# Varying an antibody Fv against an XRE family regulator

The site on this target, an XRE family transcriptional regulator from Campylobacterales, mixes charged side chains with aliphatic and aromatic ones across helices and loops. A binder must cover the greasy parts without stripping water from polar groups that it cannot partner. All structures and outcomes here are computed predictions, and none comes from an experiment.

Target sequence: MKDIENLNKDYVQNLYITIGKNVKKIREEKKVSQLALAQAIGHKSVTVISCCEICYKNYHFNIEHLAKIAYVLDVDIEDFFKIK

Starting Fv: VH: EVQLVESGGGLVQPGGSLRLSCAASGFTFDDHFMNWVRQAPGKGLEWVGEIADHDLSGTTHYAESVKGRFTISRDDSKNSLYLQMNSLKTEDTAVYYCARLEYVEGPFTVILLGLDPWGQGTTVTVSS VL: DIVMTQTPLSLSVTPGQPASISCKSSQSLLGLLGEGSVNWVLQKPGQSPQRLIYENSKRTSGVPDRFSGSGSGTDFTLKISRVEAEDVGVYYCMQGRLDPTFGQGTKLEIK

Here is the predicted structure of the unmutated complex.
């Protein structure tokens, strides 16, 4: 097994940032507003989407968020994990 | 008109406790992050902590100087923000402000703008 | 924590003259999408703070156009093109990229 102490300290945070950017990109390609997406996945306010897309104060999408977002946007959940 | 009114300040001895309140009106309180900021006499502004809105489960963040001693809560049905201060120290003597994290909705995205408005403040004095 | 360092800490300015306040952050404040995160806040004598500038350079509604913000990355500036008597008070820069932190304040006085 690899030694976890050799993992880049920022690896997980950069992964959350990538996921947030990919959600934003795909949402905009589908011409869906942050508010419309938030409501479609069962949230009253836009803040879940807006904060997690940019990782405001380390807020990030969890698996439940991503599963619902993938469903309503009609994309595969792995599309949010693609590194560019 | 957006208004924030703090209350509950007073004189308390070191080691004591005090609970501050902030009454909000003129906006949708449960959709906004709320903040506490303090100002010691003759000093600058110091952020105390923040509570997220309902959809982010009211997650709280605190300045290191108050972590473990202060608890921020909110009651969205009463449009009220609270600061429970325990184990108070003389260094906690300050005017305490509540402030709203403002945002604007664009056509597709929301922009977070910073703290606006601020309340008028409530004074906490911790002294033996 | 991100440290915000203001200079000068005090200014004495003749009415009608310009003023400039610098704020330097201990780390870059560039947002992931290029957004600005610096606010400038004024606290007039005996009053609560009020936001003048957000997103590095945008004026809050009702703020006169003699106030301007600029900068990005680590270096930020507030300029007042012509200081008026009503501008007295303490000016703070604040970063909102992470948990907010404030500069030390710059006291602006007339004369």
């Amino acid at each position: 097994m690899k030694d976890i102490e050799n993992l880049n300290k920022d690896y997980v945070q950069n992964l959350y940032i990538t996921i947030g950017k990919n959600v934003k990109k795909i949402r905009e390609e589908k011409k869906v507003s942050q508010l419309a997406l938030a409501q479609a996945i069962g949230h009253k306010s836009v803040t879940v989407i807006s904060c997690c897309e940019i990782c405001y104060k380390n807020y990030h999408f969890n698996i439940e968020h991503l599963a619902k977002i993938a469903y309503v946007l009609d994309v595969d959940i792995e599309d949010f994990f693609k590194i560019k | 008109e957006v208004q924030l009114v703090e209350s509950g300040g007073g004189l308390v001895q070191p080691g004591g406790s005090l609970r501050l309140s902030c009454a909000a009106s003129g906006f949708t309180f449960d959709d906004h992050f709320m903040n506490w900021v303090r100002q010691a006499p003759g000093k600058g502004l110091e952020w105390v902590g923040e509570i997220a809105d309902h959809d982010l489960s009211g997650t709280t963040h605190y300045a290191e100087s108050v972590k473990g001693r202060f608890t921020i809560s909110r009651d969205d049905s009463k449009n009220s923000l609270y600061l429970q201060m325990n184990s108070l120290k003389t260094e906690d003597t300050a005017v305490y402000y509540c402030a709203r994290l403002e945002y604007v909705e664009g056509p597709f995205t929301v922009i977070l703008l910073g703290l606006d408005p601020w309340g008028q403040g409530t004074t906490v004095t911790v002294s033996s | 924590d991100i440290v915000m360092t203001q200079t000068p800490l005090s200014l004495s300015v003749t009415p009608g003259q310009p003023a400039s306040i610098s704020c330097k952050s201990s780390q870059s404040l560039l947002g992931l999408l290029g957004e600005g995160s610096v606010n400038w806040v004024l606290q007039k004598p005996g009053q609560s703070p009020q936001r003048l500038i957000y997103e590095n350079s945008k004026r809050t509604s009702g703020v006169p156009d003699r106030f301007s913000g600029s900068g990005s990355g680590t270096d930020f500036t507030l300029k007042i093109s012509r200081v008026e008597a009503e501008d007295v008070g303490v000016y703070y820069c604040m970063q909102g990229r992470l948990d907010p932190t404030f500069g030390q304040g710059t006291k602006l006085e007339i004369k």

Residues are numbered sequentially along each chain, and the binder's are marked heavy or light. Each variant is compared with the reference, the best design so far.

## Heavy Leu112 to Val

Heavy Leu112, in CDR-H3, rests against target Tyr56. Shortening it makes no appreciable difference in the prediction, so leucine stays. Valine still reaches the ring, which may be enough, although heavy Phe33 loses that contact and heavy Phe108 loses a backbone hydrogen bond to target Gln34.

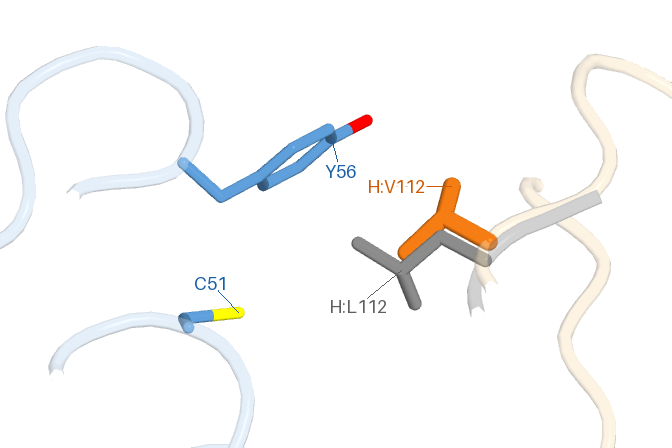
Heavy Leu112 (gray) to Val (orange), with target Cys51 and Tyr56 (blue). Each close-up shows one of several predicted models, with close polar atoms joined by dashes; a bond that most other predictions lack is treated as absent in the text.

## Heavy Leu56 to Gly and heavy Leu101 to Asn

Heavy Leu56, in CDR-H2, covers target Val48, Cys51 and Tyr59, while heavy Leu101, in CDR-H3, meets target Tyr56. The pair is expected to hurt and is dropped. The variant cannot be placed reliably on the target. Lost nonpolar surface is a plausible cause, at either position.

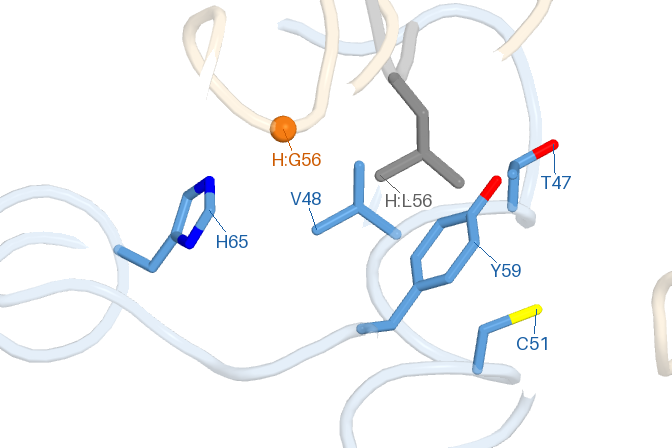
Heavy Leu56 to Gly, with target Val48, Cys51 and Tyr59.

## Heavy Asp30 to Glu

Heavy Asp30, in CDR-H1, forms a salt bridge with target Lys44. The change is computed to be neutral and is not kept. Glutamate makes the same bridge, suggesting that the flexible lysine accommodates either length of acid.

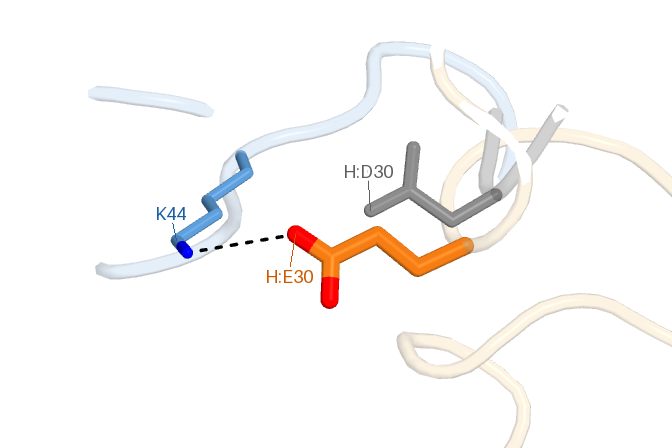
Heavy Asp30 to Glu, with target Lys44.

## Heavy Phe33 to Arg and light Leu98 to Ile

Heavy Phe33, in CDR-H1, sits among target Thr47, Cys51, Tyr56 and Tyr59. Light Leu98, in CDR-L3, grazes target Lys57. This variant comes out behind in the prediction, and the reference stands. Its binding geometry is uncertain. Burying arginine's charge could be costly, but the changes are not separated.

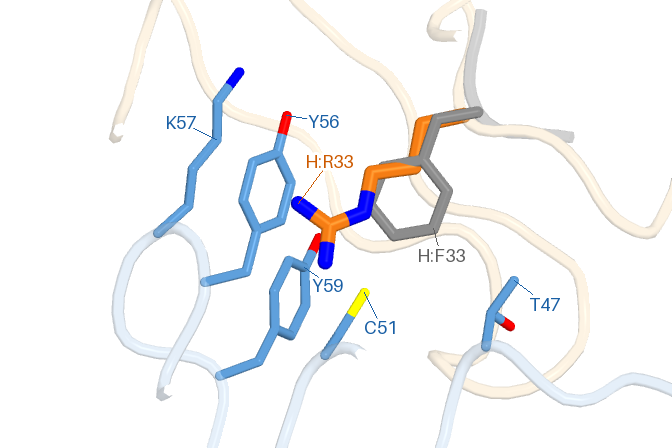
Heavy Phe33 to Arg, laid onto the earlier design's pose, with target Thr47, Cys51, Tyr56 and Tyr59.

## Heavy Phe33 to Leu and light Leu32 to Thr

The same heavy phenylalanine changes alongside light Leu32, a CDR-L1 residue touching target Ile54. Together the changes are computed to be favorable, and both enter the reference.

Heavy Leu33 retains contact with target Thr47 and Tyr59, and light Thr32 meets target Ile17. Elsewhere, heavy Tyr103 reaches target Val46 and light Pro100 reaches target Lys57. Smaller side chains may let the loops settle more closely, though neither change can take the credit alone.

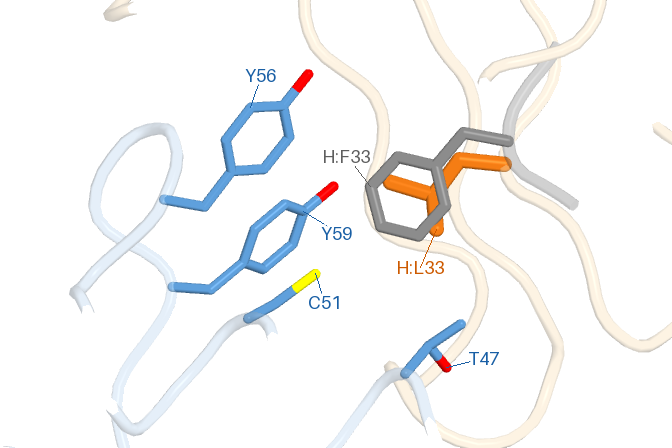
Heavy Phe33 to Leu, with target Thr47, Cys51, Tyr56 and Tyr59.

## Heavy Glu105 to Val

Heavy Glu105, in CDR-H3, only brushes target Leu35. The variant comes out level in the prediction, so glutamate remains. Valine lies against target Leu35 and Val46, a sensible chemical match that perhaps buries too little surface to matter.

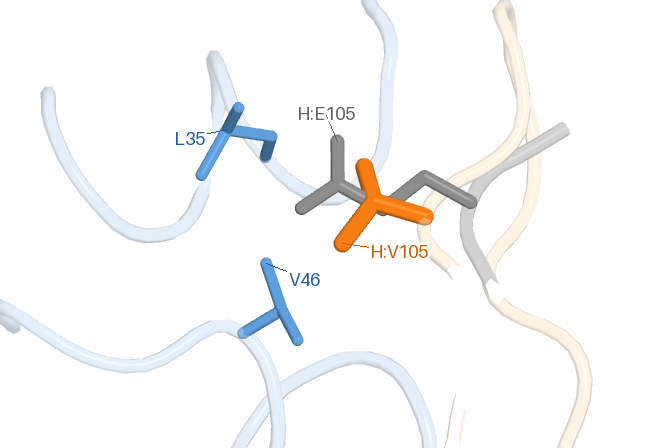
Heavy Glu105 to Val, with target Leu35 and Val46.

## Heavy Asp30 to Gly and heavy Leu33 to Asn

Heavy Asp30 pairs with target Lys44, and heavy Leu33 touches target Thr47 and Tyr59. Replacing both is expected to hurt badly, and neither change is kept. No dependable model of the complex emerges. Removing a salt bridge and a hydrophobic contact together probably leaves CDR-H1 poorly anchored.

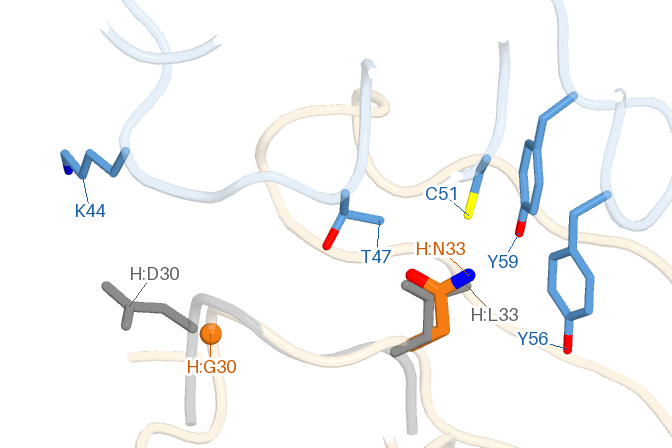
Heavy Asp30 to Gly and heavy Leu33 to Asn, with target Lys44, Thr47 and Tyr59.

## Heavy Leu112 to Ile

Heavy Leu112, beside target Tyr56, now becomes its isomer. The prediction is essentially unchanged, and leucine again stays. Isoleucine keeps the contact, as valine does, so the tyrosine seems tolerant of different aliphatic shapes.

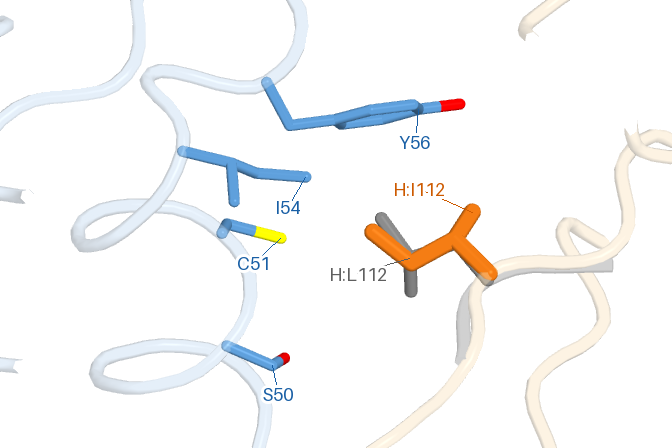
Heavy Leu112 to Ile, with target Ser50, Cys51, Ile54 and Tyr56.

## Heavy Ala52 to Tyr and light Glu35 to Met

Heavy Ala52, in CDR-H2, abuts target Tyr59, while light Glu35, in CDR-L1, skims target Ile54. The combination is computed to be unfavorable and is discarded. Its contacts cannot be read with confidence. Tyrosine may crowd a space suited to alanine, though the methionine could also contribute.

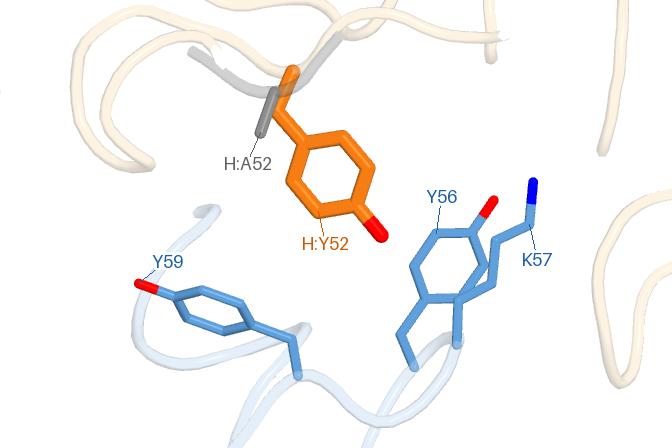
Heavy Ala52 to Tyr, with target Tyr56, Lys57 and Tyr59.

## Heavy Phe108 to Leu

Heavy Phe108, in CDR-H3, lies along target Lys31, Val32 and Ser33, and its backbone hydrogen-bonds to target Arg27 and Gln34. Leucine comes out ahead in the prediction and joins the reference.

It gives up target Val32 but keeps the backbone bonds, while neighboring heavy Thr109 gains hydrogen bonds to target Arg27 and Glu28. The benefit may therefore be indirect, with less bulk letting a neighbor reach its partners.

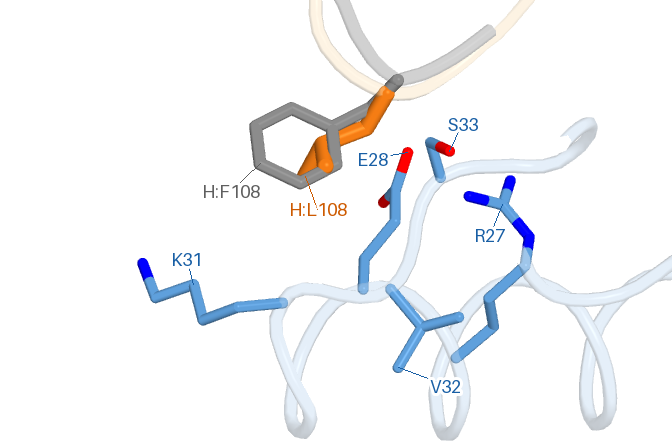
Heavy Phe108 to Leu, with target Arg27, Glu28, Lys31, Val32 and Ser33.

## Heavy Thr109 to Asn

Heavy Thr109 now hydrogen-bonds to target Lys24, Arg27 and Glu28 and leans on target Gln34. Asparagine is expected to help and is carried forward. Its partners are identical, so the contacts alone do not explain the gain. An amide, with separate donor and acceptor atoms, may offer better geometry.

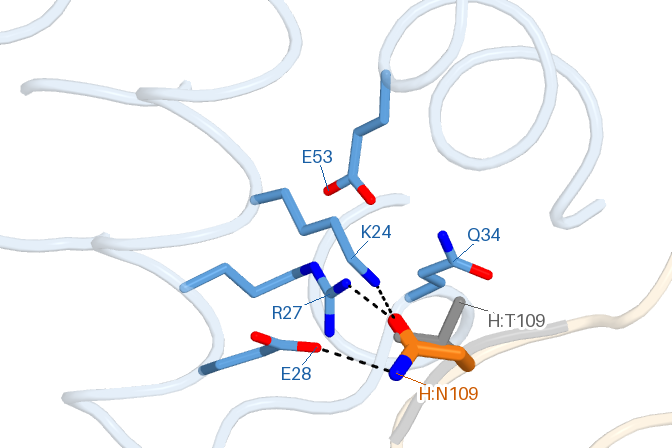
Heavy Thr109 to Asn, with target Lys24, Arg27, Glu28 and Gln34.

## Heavy Asn109 to Leu

Heavy Asn109, bonded to that same charged cluster, is exchanged for a residue of similar size. The variant falls far behind in the prediction, so asparagine stays. Leucine makes only glancing contact with target Lys24, Arg27, Gln34 and Glu53. Its side chain cannot hydrogen-bond as threonine and asparagine do, which likely explains the loss.

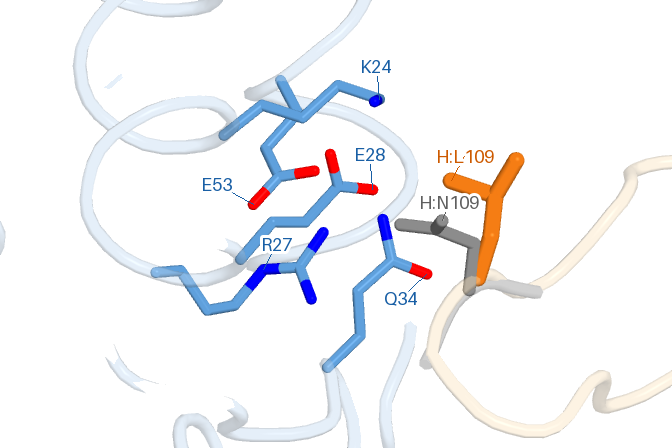
Heavy Asn109 to Leu, with target Lys24, Arg27, Glu28, Gln34 and Glu53.

## Heavy Leu56 to Gln

In this reference, heavy Leu56 covers target Thr47, Val48, Cys51 and Tyr59. Glutamine is computed to be strongly unfavorable and is rejected. It retains only target Val48 and Tyr59, while heavy Asp31 loses a salt bridge to target Lys44 and heavy Asp55 a hydrogen bond to target His43. The patch appears to need hydrophobic cover, consistent with the earlier glycine variant.

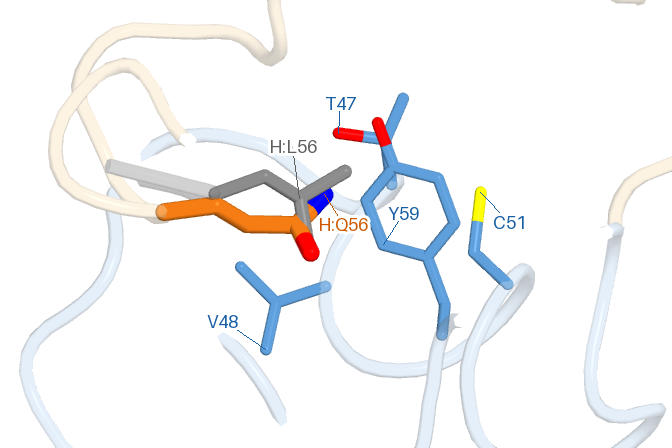
Heavy Leu56 to Gln, with target Thr47, Val48, Cys51 and Tyr59.

## Light Leu33 to Tyr and light Leu98 to Trp

Light Leu33, in CDR-L1, contacts target Lys21, Lys24 and Ile54, and light Leu98 hardly reaches target Lys57. The pair is expected to have little effect and is not adopted. Tyrosine adds a hydrogen bond to the backbone of target Glu53, and tryptophan settles against target Lys57. These gains may be offset as light Thr32 leaves target Ile17 and loses a backbone hydrogen bond to target Lys21.

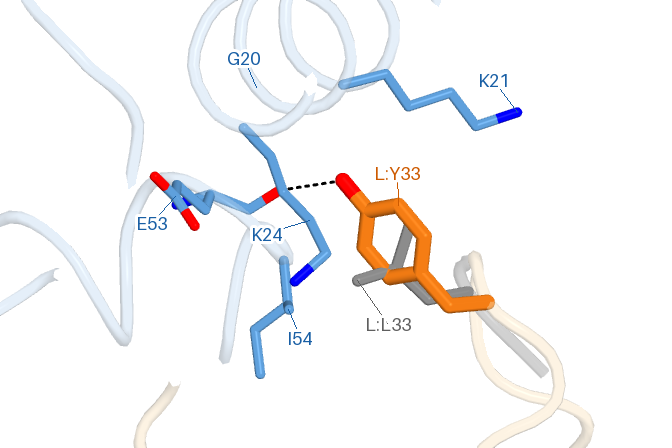
Light Leu33 to Tyr, with target Lys21, Lys24, Glu53 and Ile54.

## Heavy Gly58 to Tyr and heavy Glu105 to Phe

Heavy Gly58, in CDR-H2, has no consistent partner on the target, and heavy Glu105 still brushes target Leu35. The prediction puts this variant ahead, making it the reference.

Heavy Phe105 covers target Leu35 and Val46, and heavy Leu108 gains contact with target Glu28. The ring plausibly buries more of the patch than valine does. Heavy Tyr58 makes no lasting contact, but an indirect contribution cannot be excluded.

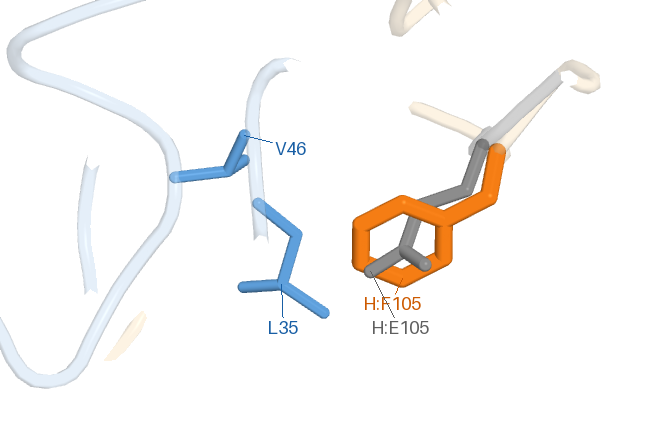
Heavy Glu105 to Phe, with target Leu35 and Val46.

## Heavy Ala52 to Gly and light Leu33 to Asn

Heavy Ala52 touches target Tyr59, while light Leu33 now only grazes target Gln13 and Ile17. The computed result is roughly a tie, and the reference holds. Glycine nearly loses target Tyr59, heavy Leu56 loses target Cys51, and asparagine meets target Lys24. These shifts may cancel, or may simply matter little.

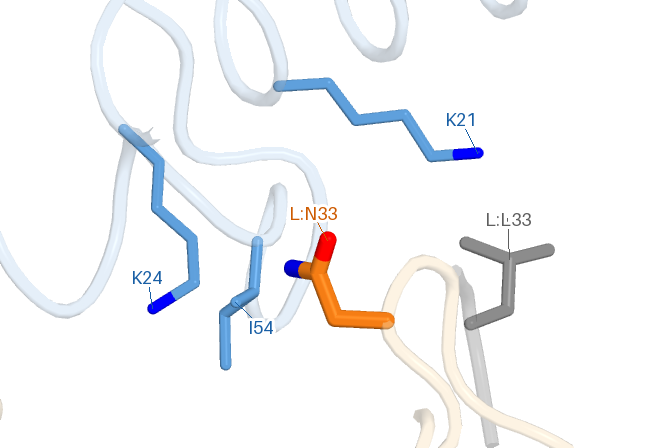
Light Leu33 to Asn, with the old binder laid onto the new pose beside target Lys21, Lys24 and Ile54.

## The resulting design and what the target wants

The best design combines heavy Phe33 to Leu, Gly58 to Tyr, Glu105 to Phe, Phe108 to Leu and Thr109 to Asn with light Leu32 to Thr. It comes out far ahead of the start in the prediction, and its interface is modelled with confidence.

Final Fv: VH: EVQLVESGGGLVQPGGSLRLSCAASGFTFDDHLMNWVRQAPGKGLEWVGEIADHDLSYTTHYAESVKGRFTISRDDSKNSLYLQMNSLKTEDTAVYYCARLEYVFGPLNVILLGLDPWGQGTTVTVSS VL: DIVMTQTPLSLSVTPGQPASISCKSSQSLLGTLGEGSVNWVLQKPGQSPQRLIYENSKRTSGVPDRFSGSGSGTDFTLKISRVEAEDVGVYYCMQGRLDPTFGQGTKLEIK

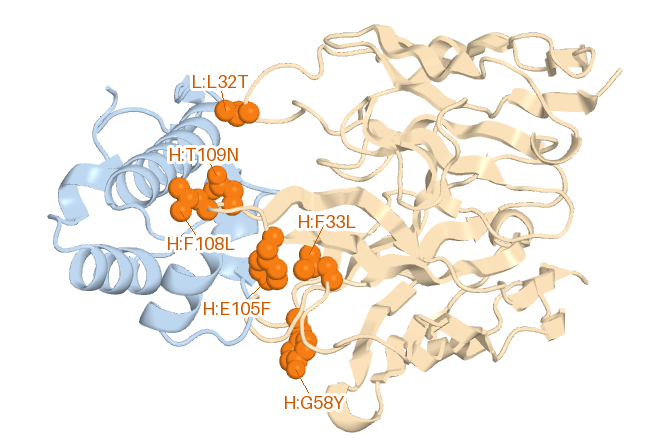
The final complex, with the target pale blue, the binder pale orange and side chains that differ from the start as orange spheres.

The predictions favor an interface carried mainly by the heavy chain. In CDR-H3, they prefer asparagine at heavy 109 to bond with target Lys24, Arg27 and Glu28, and leucine over phenylalanine at heavy 108. In CDR-H2, they call for hydrophobic cover from heavy Leu56 over target Val48, Cys51 and Tyr59. Heavy Leu33 and Phe105 and light Thr32 also appear suitable, though each arrives in a paired change.

Around these, heavy Asp30, Asp31, Asp53 and Asp55 engage the target stretch from His43 to Thr47, and heavy Glu50 pairs with target Lys57; of these acids, only heavy Asp30 is varied. Either acid serves there, just as leucine, isoleucine or valine serves at heavy 112.

The predictions argue most clearly against a nonpolar residue at heavy 109 or a polar one at heavy 56. Paired changes suggest also avoiding charged or polar side chains at heavy 33 and bulk at heavy 52.